# Reading a Greasy, Basic Surface: Helix Substitutions Against a Bacterial Acetyltransferase

How does a small helical protein hold on to a surface that is mostly greasy, yet dotted with positive charges and exposed backbone groups? Nonpolar side chains must cover the greasy part, while a few polar ones answer the rest without being stranded. That is the problem here.

The target is maltose O-acetyltransferase from bacteria, an enzyme that transfers acetyl groups to sugars. The binder is a 94-residue minibinder. Every structure and every binding outcome below is computed, not measured in a laboratory.

Target sequence: MNNATEPSEIRNLLSQITATEIDESVAVFTPLYINYGKHTKIGKNVFINFDCVFLDFGGITIEDNVLIAPKVSLLTEGHPIEPENRHALIPKPIHIKKNAWIGAGATILQGVTIGENAVVASGAVVSKDVPDNTVVGGIPAKIIKTI

Starting binder sequence: SSEEEEEELEEEFERRLQEAKAAVEDELEAAADDDDDGDGELSEETVEELRRIAQDAFRDAEIMFRAALRHGRGERIFRELFAALRDMLRRILG

This is the structural model for those sequences.
Amino acid sequence: MNNATEPSEIRNLLSQITATEIDESVAVFTPLYINYGKHTKIGKNVFINFDCVFLDFGGITIEDNVLIAPKVSLLTEGHPIEPENRHALIPKPIHIKKNAWIGAGATILQGVTIGENAVVASGAVVSKDVPDNTVVGGIPAKIIKTI
Amino acid sequence: SSEEEEEELEEEFERRLQEAKAAVEDELEAAADDDDDGDGELSEETVEELRRIAQDAFRDAEIMFRAALRHGRGERIFRELFAALRDMLRRILG
């Protein structure tokens, strides 16, 4: 996928990686790094810009009209804090609801739902659900404004 | 002709981007009204956070548009990106 330059070829390879149909309205700009692929679902009119990372063992759902800016990390995987258990994997799903805008360099942690029409500011680290119609930013991300 | 179409699209993108930047500054100035005792106004801290979010969104939109041009999808991405940007800015600025 990351060596392909034609949009239709990129979508076709992404369809094989995710084992789903990828709508022709989806724009994916490589490189895109997906560690598994088959737990990722992508809606219509989704933009995914370059240098994004999807660790998708816990499940990634991206609904329609979501815009994902460059260098966004969707990390459904974590490890226990205790050193004796650190090798274990803790997967929890990420769900990005329709029309959300995920700013460049943002990190979305496992188990987070990004609400409809939400805006995640560039560089934010989101560790808690974002309500519908809400702007969040910072590290850790906090509510800036309700839309 | 393809090169001319791409150049025209870049010029239109830049023009609309500058218009959107100017409109955002007008909205932020209106939101920072000092005359009232808090009725309908946002704190200066919140205004500055929203300004930075808008500026980052403009940068992100420009990056996405230029990537789309390299992949021959510039015209569709232009239309959809500006619609999304306008809607997002309208929502965060009120």

On the target, F29, F47, F50, L67 and W101 form much of the nonpolar surface, with V119, V135 and I144 further along. R11, K142 and K145 bring positive charge. The binder meets them mainly through helix 2 and helix 3. In the starting model, M64 touches N49 and L67, I77 touches F29 and F47, and D60 hydrogen-bonds to the backbone of A104.

Each trial changes the best design so far, called the parent. Try to guess each answer before reading on.

## M64F

What happens when M64, in the middle of helix 2, becomes an aromatic phenylalanine?

The substitution is predicted to bind worse, so the parent stays. M64 lies against the target's N49 and L67. The model does not place F64 with confidence, so the contacts cannot say why. One inference is that a rigid ring fits less easily here than a flexible methionine.

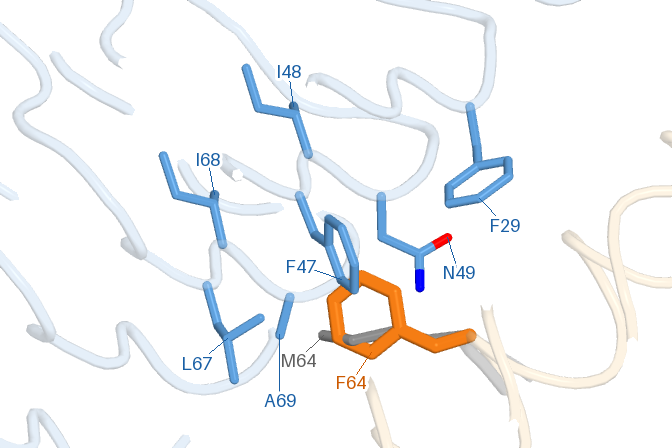
M64F beside the target's F29, F47, N49 and L67, with the old side chain gray, the new one orange and the target blue. The close-ups each come from a single predicted structure, whose polar contacts are dashed; the text counts only contacts that most of the models share.

## A57V

Position 57 is also on helix 2. Does a slightly larger nonpolar side chain help there?

A57V is expected to hurt, and it is not carried forward. A57 makes only a glancing contact with the target's W101, and V57 has no reliable modelled position. The contacts leave the drop unexplained.

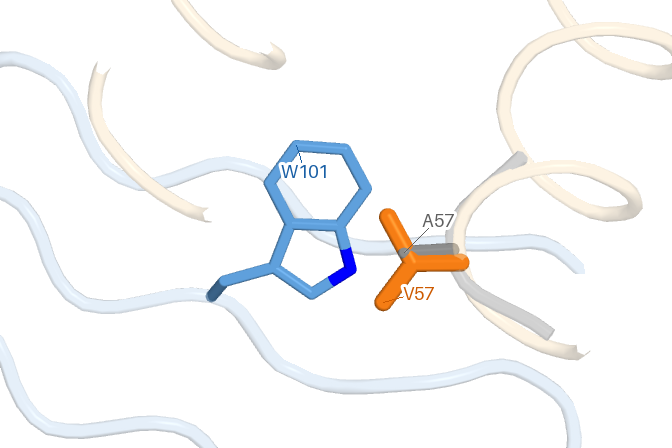
A57V beside the target's W101.

## M64S + H71Y + R91S

Now three positions change together: two on helix 2 and one on helix 3. Is the mixture of smaller and aromatic side chains an improvement?

Predicted affinity falls by a large margin, and the parent is kept. Before the change, M64 touches N49 and L67, H71 touches F29 and hydrogen-bonds to the backbone of T5, and R91 hydrogen-bonds to N117. None of the replacements is placed confidently. Losing those interactions may contribute, but the trial cannot divide the blame.

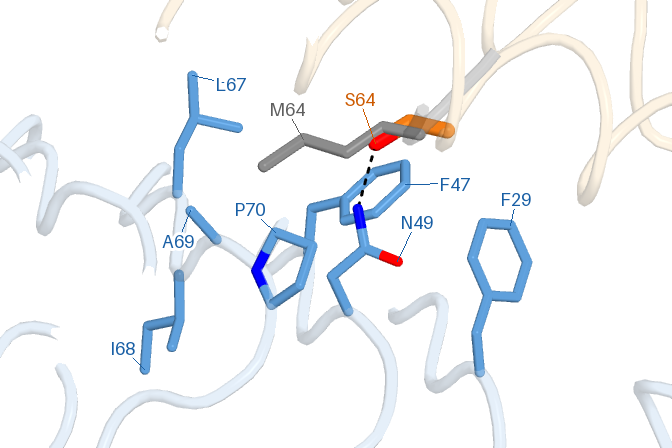
M64S beside the target's F29, F47, N49 and L67.

## A67Q + R73Q + G94S

What if three polar side chains go in at once, on helix 2, at the start of helix 3 and at the chain's end?

This trio is predicted to bind much better and becomes the new parent. Q67 keeps A67's contacts with F29 and F50. R73 sat near the target's R11, a like charge; Q73 is neutral and still touches P7, though not A27. The backbone of S94 now hydrogen-bonds to K145, and the binder's L42 also reaches K145. Relief of the repulsion near R11 is a reasonable inference, but no single substitution is isolated.

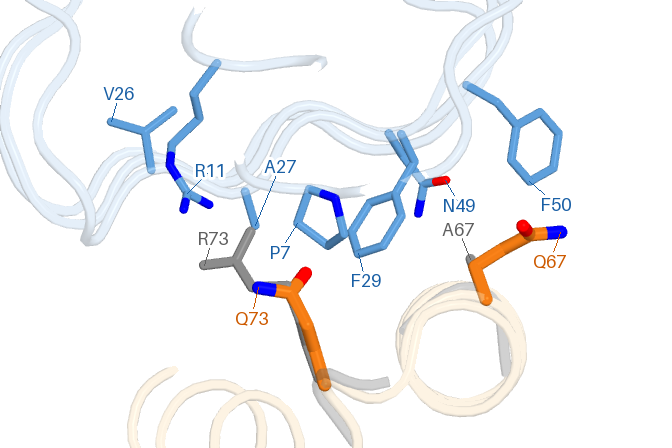
R73Q and A67Q beside the target's P7, R11, F29 and F50.

## A57V in the new parent

The same valine can be asked about again, now in a changed setting. Does the new parent accept it?

Predicted affinity falls sharply, and A57 remains. Both side chains touch W101, so the local contact survives. Elsewhere, R59 gains a hydrogen bond to S122, while L85 loses W101, A68 loses F29 and L42 loses K145. The added bulk may shift the helix slightly, though the contacts do not prove it.

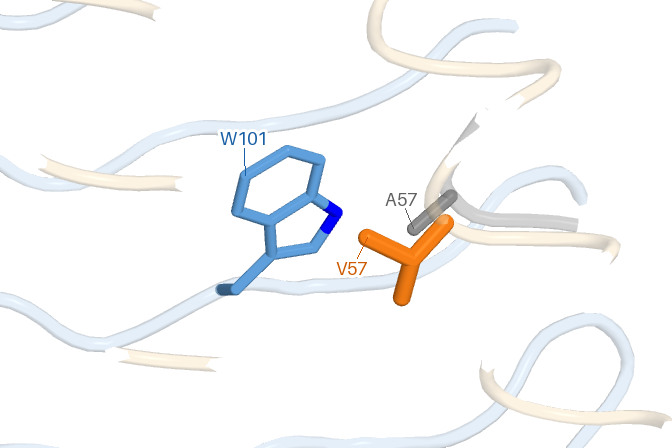
A57V beside the target's W101, in the new parent.

## L50E

K145 is positively charged. Would a negative glutamate at position 50 of helix 2 suit it better than leucine?

The substitution is expected to hurt badly, and the parent is unchanged. L50 rests against K145, but E50 has no dependable modelled position. Opposite charges alone are evidently not enough in this prediction. An inference is that a charged group sits poorly near the nonpolar I144.

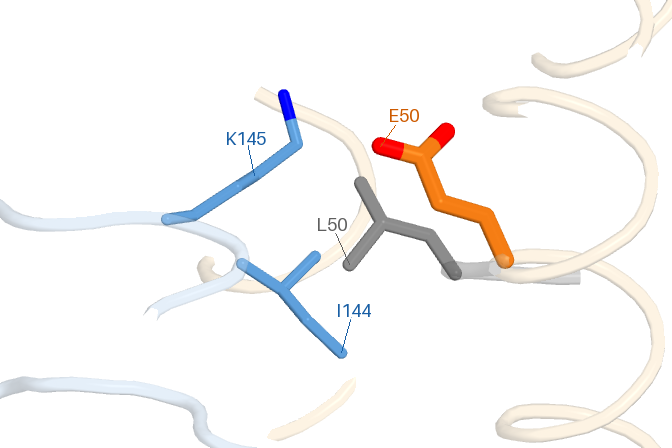
L50E beside the target's I144 and K145.

## M64V

Valine is nonpolar like methionine, but shorter. Can it do the same job at position 64?

M64V is predicted to bind worse, and M64 stays. In this parent M64 spans F47, N49 and L67; V64 touches F29 instead. I63 gains P70 and R59 gains a hydrogen bond to S122, yet A68 loses F29 and E80 loses F47. The likely reason is reach: the shorter side chain covers less of the nonpolar surface.

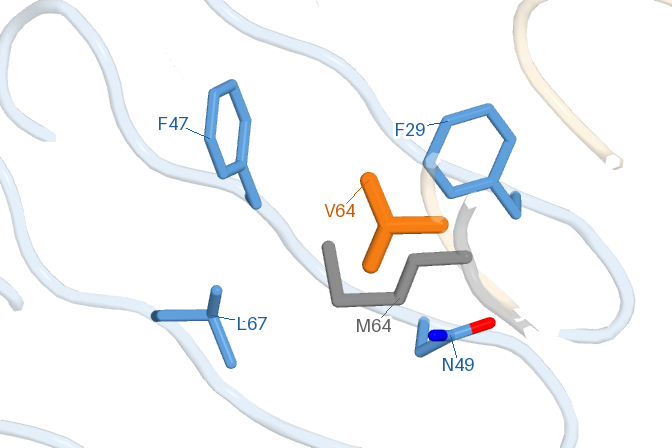
M64V beside the target's F29, F47, N49 and L67.

## L42I + I63M + R91W

Here a loop residue and one residue on each of helices 2 and 3 change together, all to nonpolar side chains. Does the extra greasy surface pay?

Predicted affinity drops by a wide margin, so none of the three is kept. L42 had touched K145 and I63 had touched F50. R91 had hydrogen-bonded to the backbones of N99 and N117 while lying against N117 and I147. The model is unsure of all three new side chains. Tryptophan cannot replace arginine's charge, but the blame cannot be assigned to it alone.

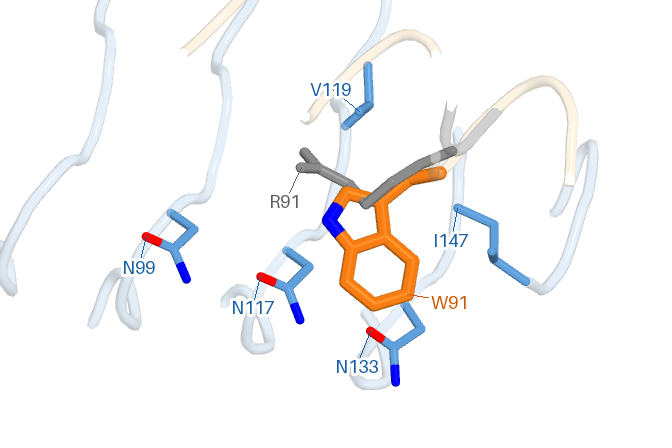
R91W beside the target's N99, N117, V119 and I147.

## A84M

Alanine at position 84 on helix 3 is small. What does a long, flexible methionine do in its place?

A84M is predicted to bind better and becomes the parent. A84 had only a slight contact with W101, whereas M84 reaches N45, F47, N65 and L67. M64 also gains F29, although A68 loses it and the backbone of I92 loses its hydrogen bond to K145. The longer side chain probably helps by covering surface that alanine cannot reach.

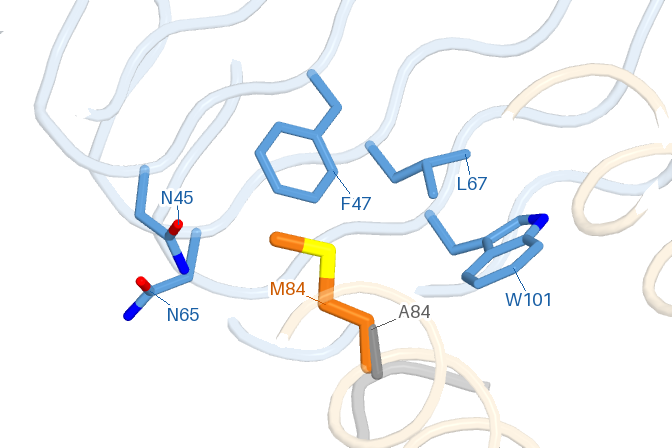
A84M beside the target's N45, F47, N65 and L67.

## D60V + M88F + I92V

What if an acid on helix 2 becomes nonpolar while two nonpolar residues on helix 3 are reshaped?

The combination is predicted to bind much worse, and the parent holds. D60 had hydrogen-bonded to the backbone of A104; V60 instead touches A69, P70 and W101. F88 keeps M88's contacts with W101 and V119. V92 loses V135 but regains a backbone hydrogen bond to K145. Losing the polar partner for A104 is a plausible cost, though the trial does not isolate it.

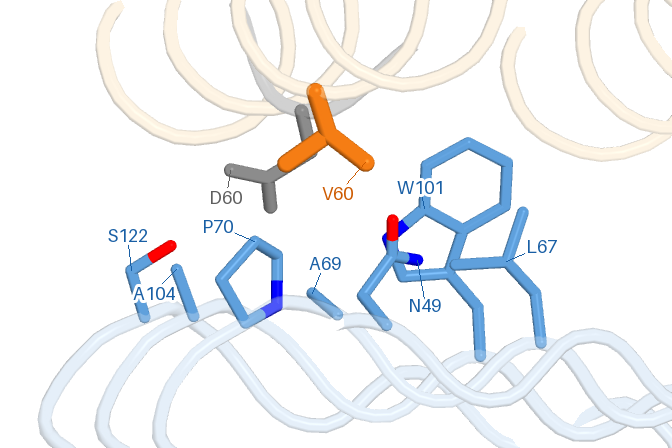
D60V beside the target's A69, P70, W101 and A104.

## I63T

Position 63 faces F50 from helix 2. Is a smaller, partly polar threonine acceptable?

Predicted affinity is about the same, and the substitution is not carried forward. I63 touches F50 and P70, while T63 keeps only F50. The contact with P70 seems to be worth little in this model.

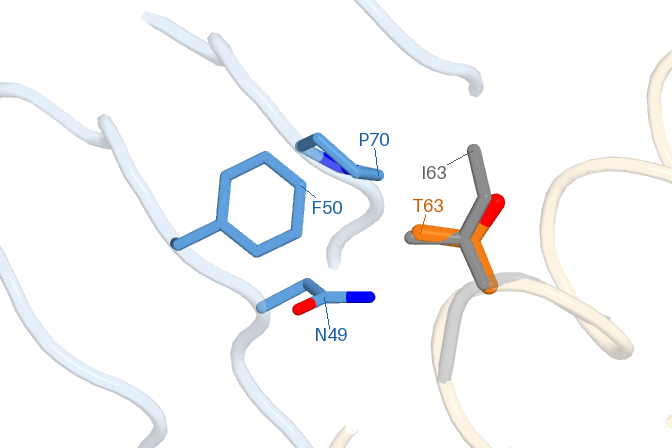
I63T beside the target's F50 and P70.

## Q67A

Q67 came in with two other substitutions. What happens when it alone goes back to alanine?

Essentially nothing changes in predicted binding, and Q67 stays in the parent. Q67 touches F29 and F50; A67 keeps F29 and loses F50, while the neighboring A68 picks up F29. That exchange may balance out. It also suggests that Q67 adds little by itself, at least in this parent.

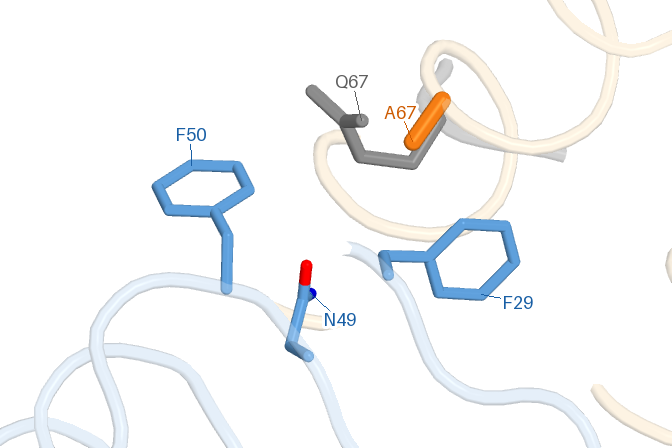
Q67A beside the target's F29 and F50.

## T46V

T46 is near the start of helix 2. Does trading its hydroxyl for a methyl group matter?

No clear difference is predicted, and T46 is retained. Both side chains only graze I144. With so slight a contact, a change in polarity probably has little to act on.

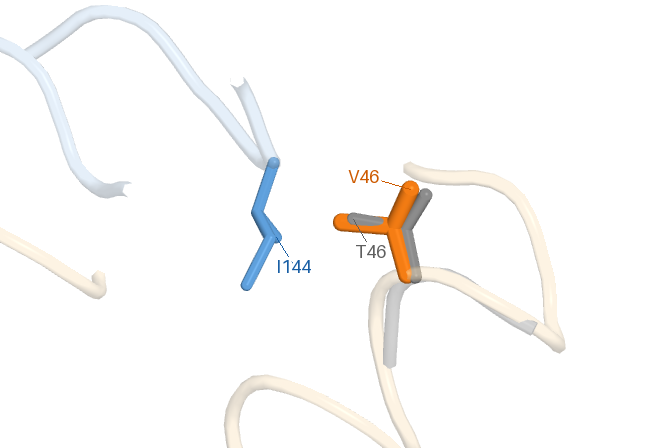
T46V beside the target's I144.

## M84K

Lysine is long like methionine, but carries a positive charge. Can it stand in at position 84?

The two are predicted to bind about equally well, and M84 is kept. M84 touches N45, F47, N65 and L67. K84 stays against F47 and L67, and its side chain hydrogen-bonds to the backbones of N45 and N65. Length appears to matter here, since both long side chains reach this patch.

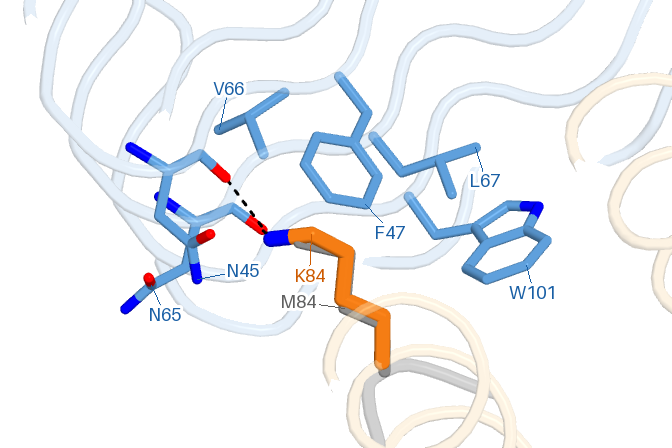
M84K beside the target's N45, F47, N65 and L67.

## A57V + I63T + R91V

Valine returns at position 57, now joined by T63 and by V91 on helix 3. Where does the balance fall?

Predicted affinity is roughly level, and the parent does not change. V57 keeps W101, and T63 keeps F50 but not P70. R91 gives up hydrogen bonds to the backbones of N99 and N117, while V91 touches V119 and I147. D60 gains a hydrogen bond to W101, but L42 loses K145. Gains and losses may offset each other, and no one substitution can be judged.

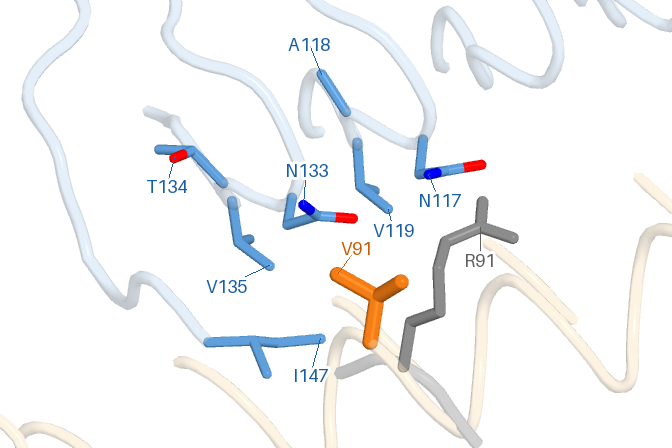
R91V beside the target's N117, V119, V135 and I147.

## I53V + E80T + R91V

V91 appears again, this time with a trimmed side chain at position 53 and an uncharged one at 80. Is this set any different?

It is predicted to bind better and becomes the parent. V53 touches V135 where I53 touched A121. T80 keeps contact with N45 and F47 but gives up E80's hydrogen bond to N45. V91 trades R91's hydrogen bonds for contact with V119 and N133. Nonpolar V91 may suit V119, but the three substitutions arrive together and the gain cannot be assigned.

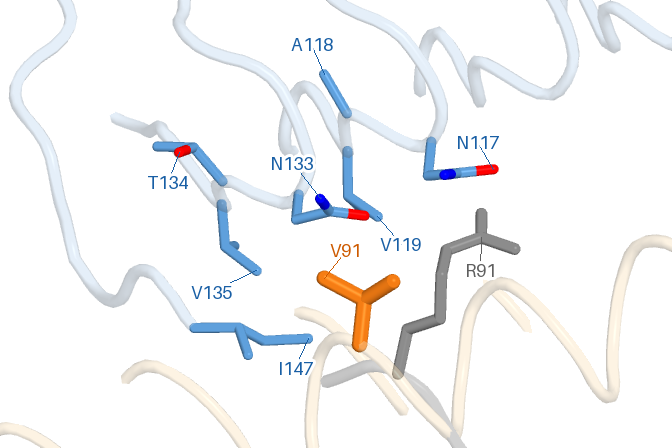
R91V beside the target's N117, V119, N133 and V135, in the trial with I53V and E80T.

## I63T + M64F + M88A

Phenylalanine returns at position 64, alongside a smaller residue at 63 and another at 88. What does the trio do?

Predicted binding is about unchanged, so the parent remains. F64 touches A27, F29, F47, I48 and N49, but loses M64's contact with L67. A88 keeps W101 and loses V119. T63 still meets F50, while D60 loses its hydrogen bond to W101. The broader contact of F64 may offset losses elsewhere, though that is only an inference.

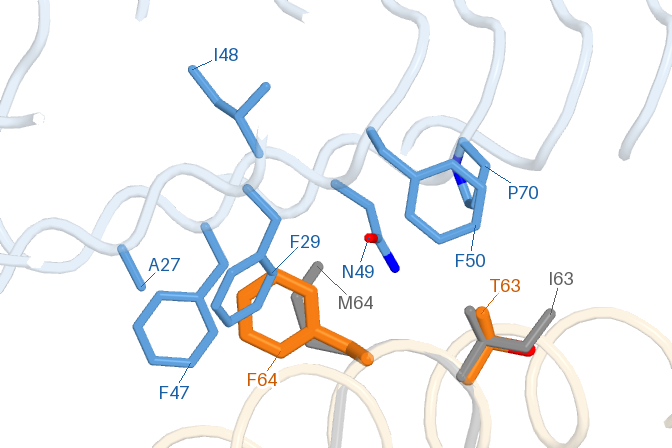
M64F and I63T beside the target's F29, F47, N49 and F50.

## The final design

The best design overall is the parent that took in I53V + E80T + R91V. It also carries A67Q + R73Q + G94S and A84M, and is predicted to bind much better than the starting design.

Final binder sequence: SSEEEEEELEEEFERRLQEAKAAVEDELEAAADDDDDGDGELSEETVEELRRVAQDAFRDAEIMFRQALRHGQGERIFRTLFAMLRDMLRVILS

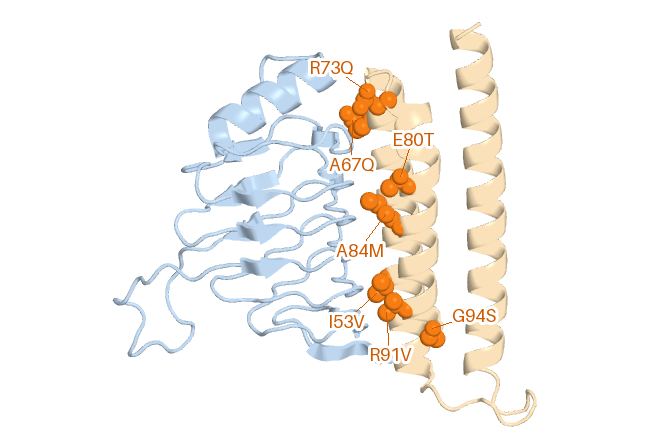
The whole final complex, with the target pale blue, the binder pale orange and the side chains that differ from the start shown as orange spheres.

## What this target wants from a binder

The predictions favor a nonpolar core on helices 2 and 3. Position 64 should meet F29, F47, N49 and L67 with a long, flexible side chain such as methionine. Valine is predicted to be worse there; phenylalanine is worse alone, though tolerated in one later combination. Position 84 wants length: methionine and lysine come out level, and methionine beats alanine.

Keep leucine at 50, near I144 and K145, and avoid glutamate. Keep alanine at 57 beside W101, since valine alone is predicted to hurt in both parents tried, even if one combination tolerates it. Positions 46, 63 and 67 are more forgiving.

Polar groups need a partner. D60, which hydrogen-bonds to the backbone of A104, is worth keeping, though its loss was tested only alongside other changes. Near R11, a neutral side chain at 73 looks safer than a positive one, again with that doubt. At 91, arginine is not essential: valine appears in both a level and an improved combination, while serine and tryptophan appear only in combinations that fare much worse.

The broad lesson is to match reach and polarity to each spot, and not to count on added bulk or an opposite charge alone.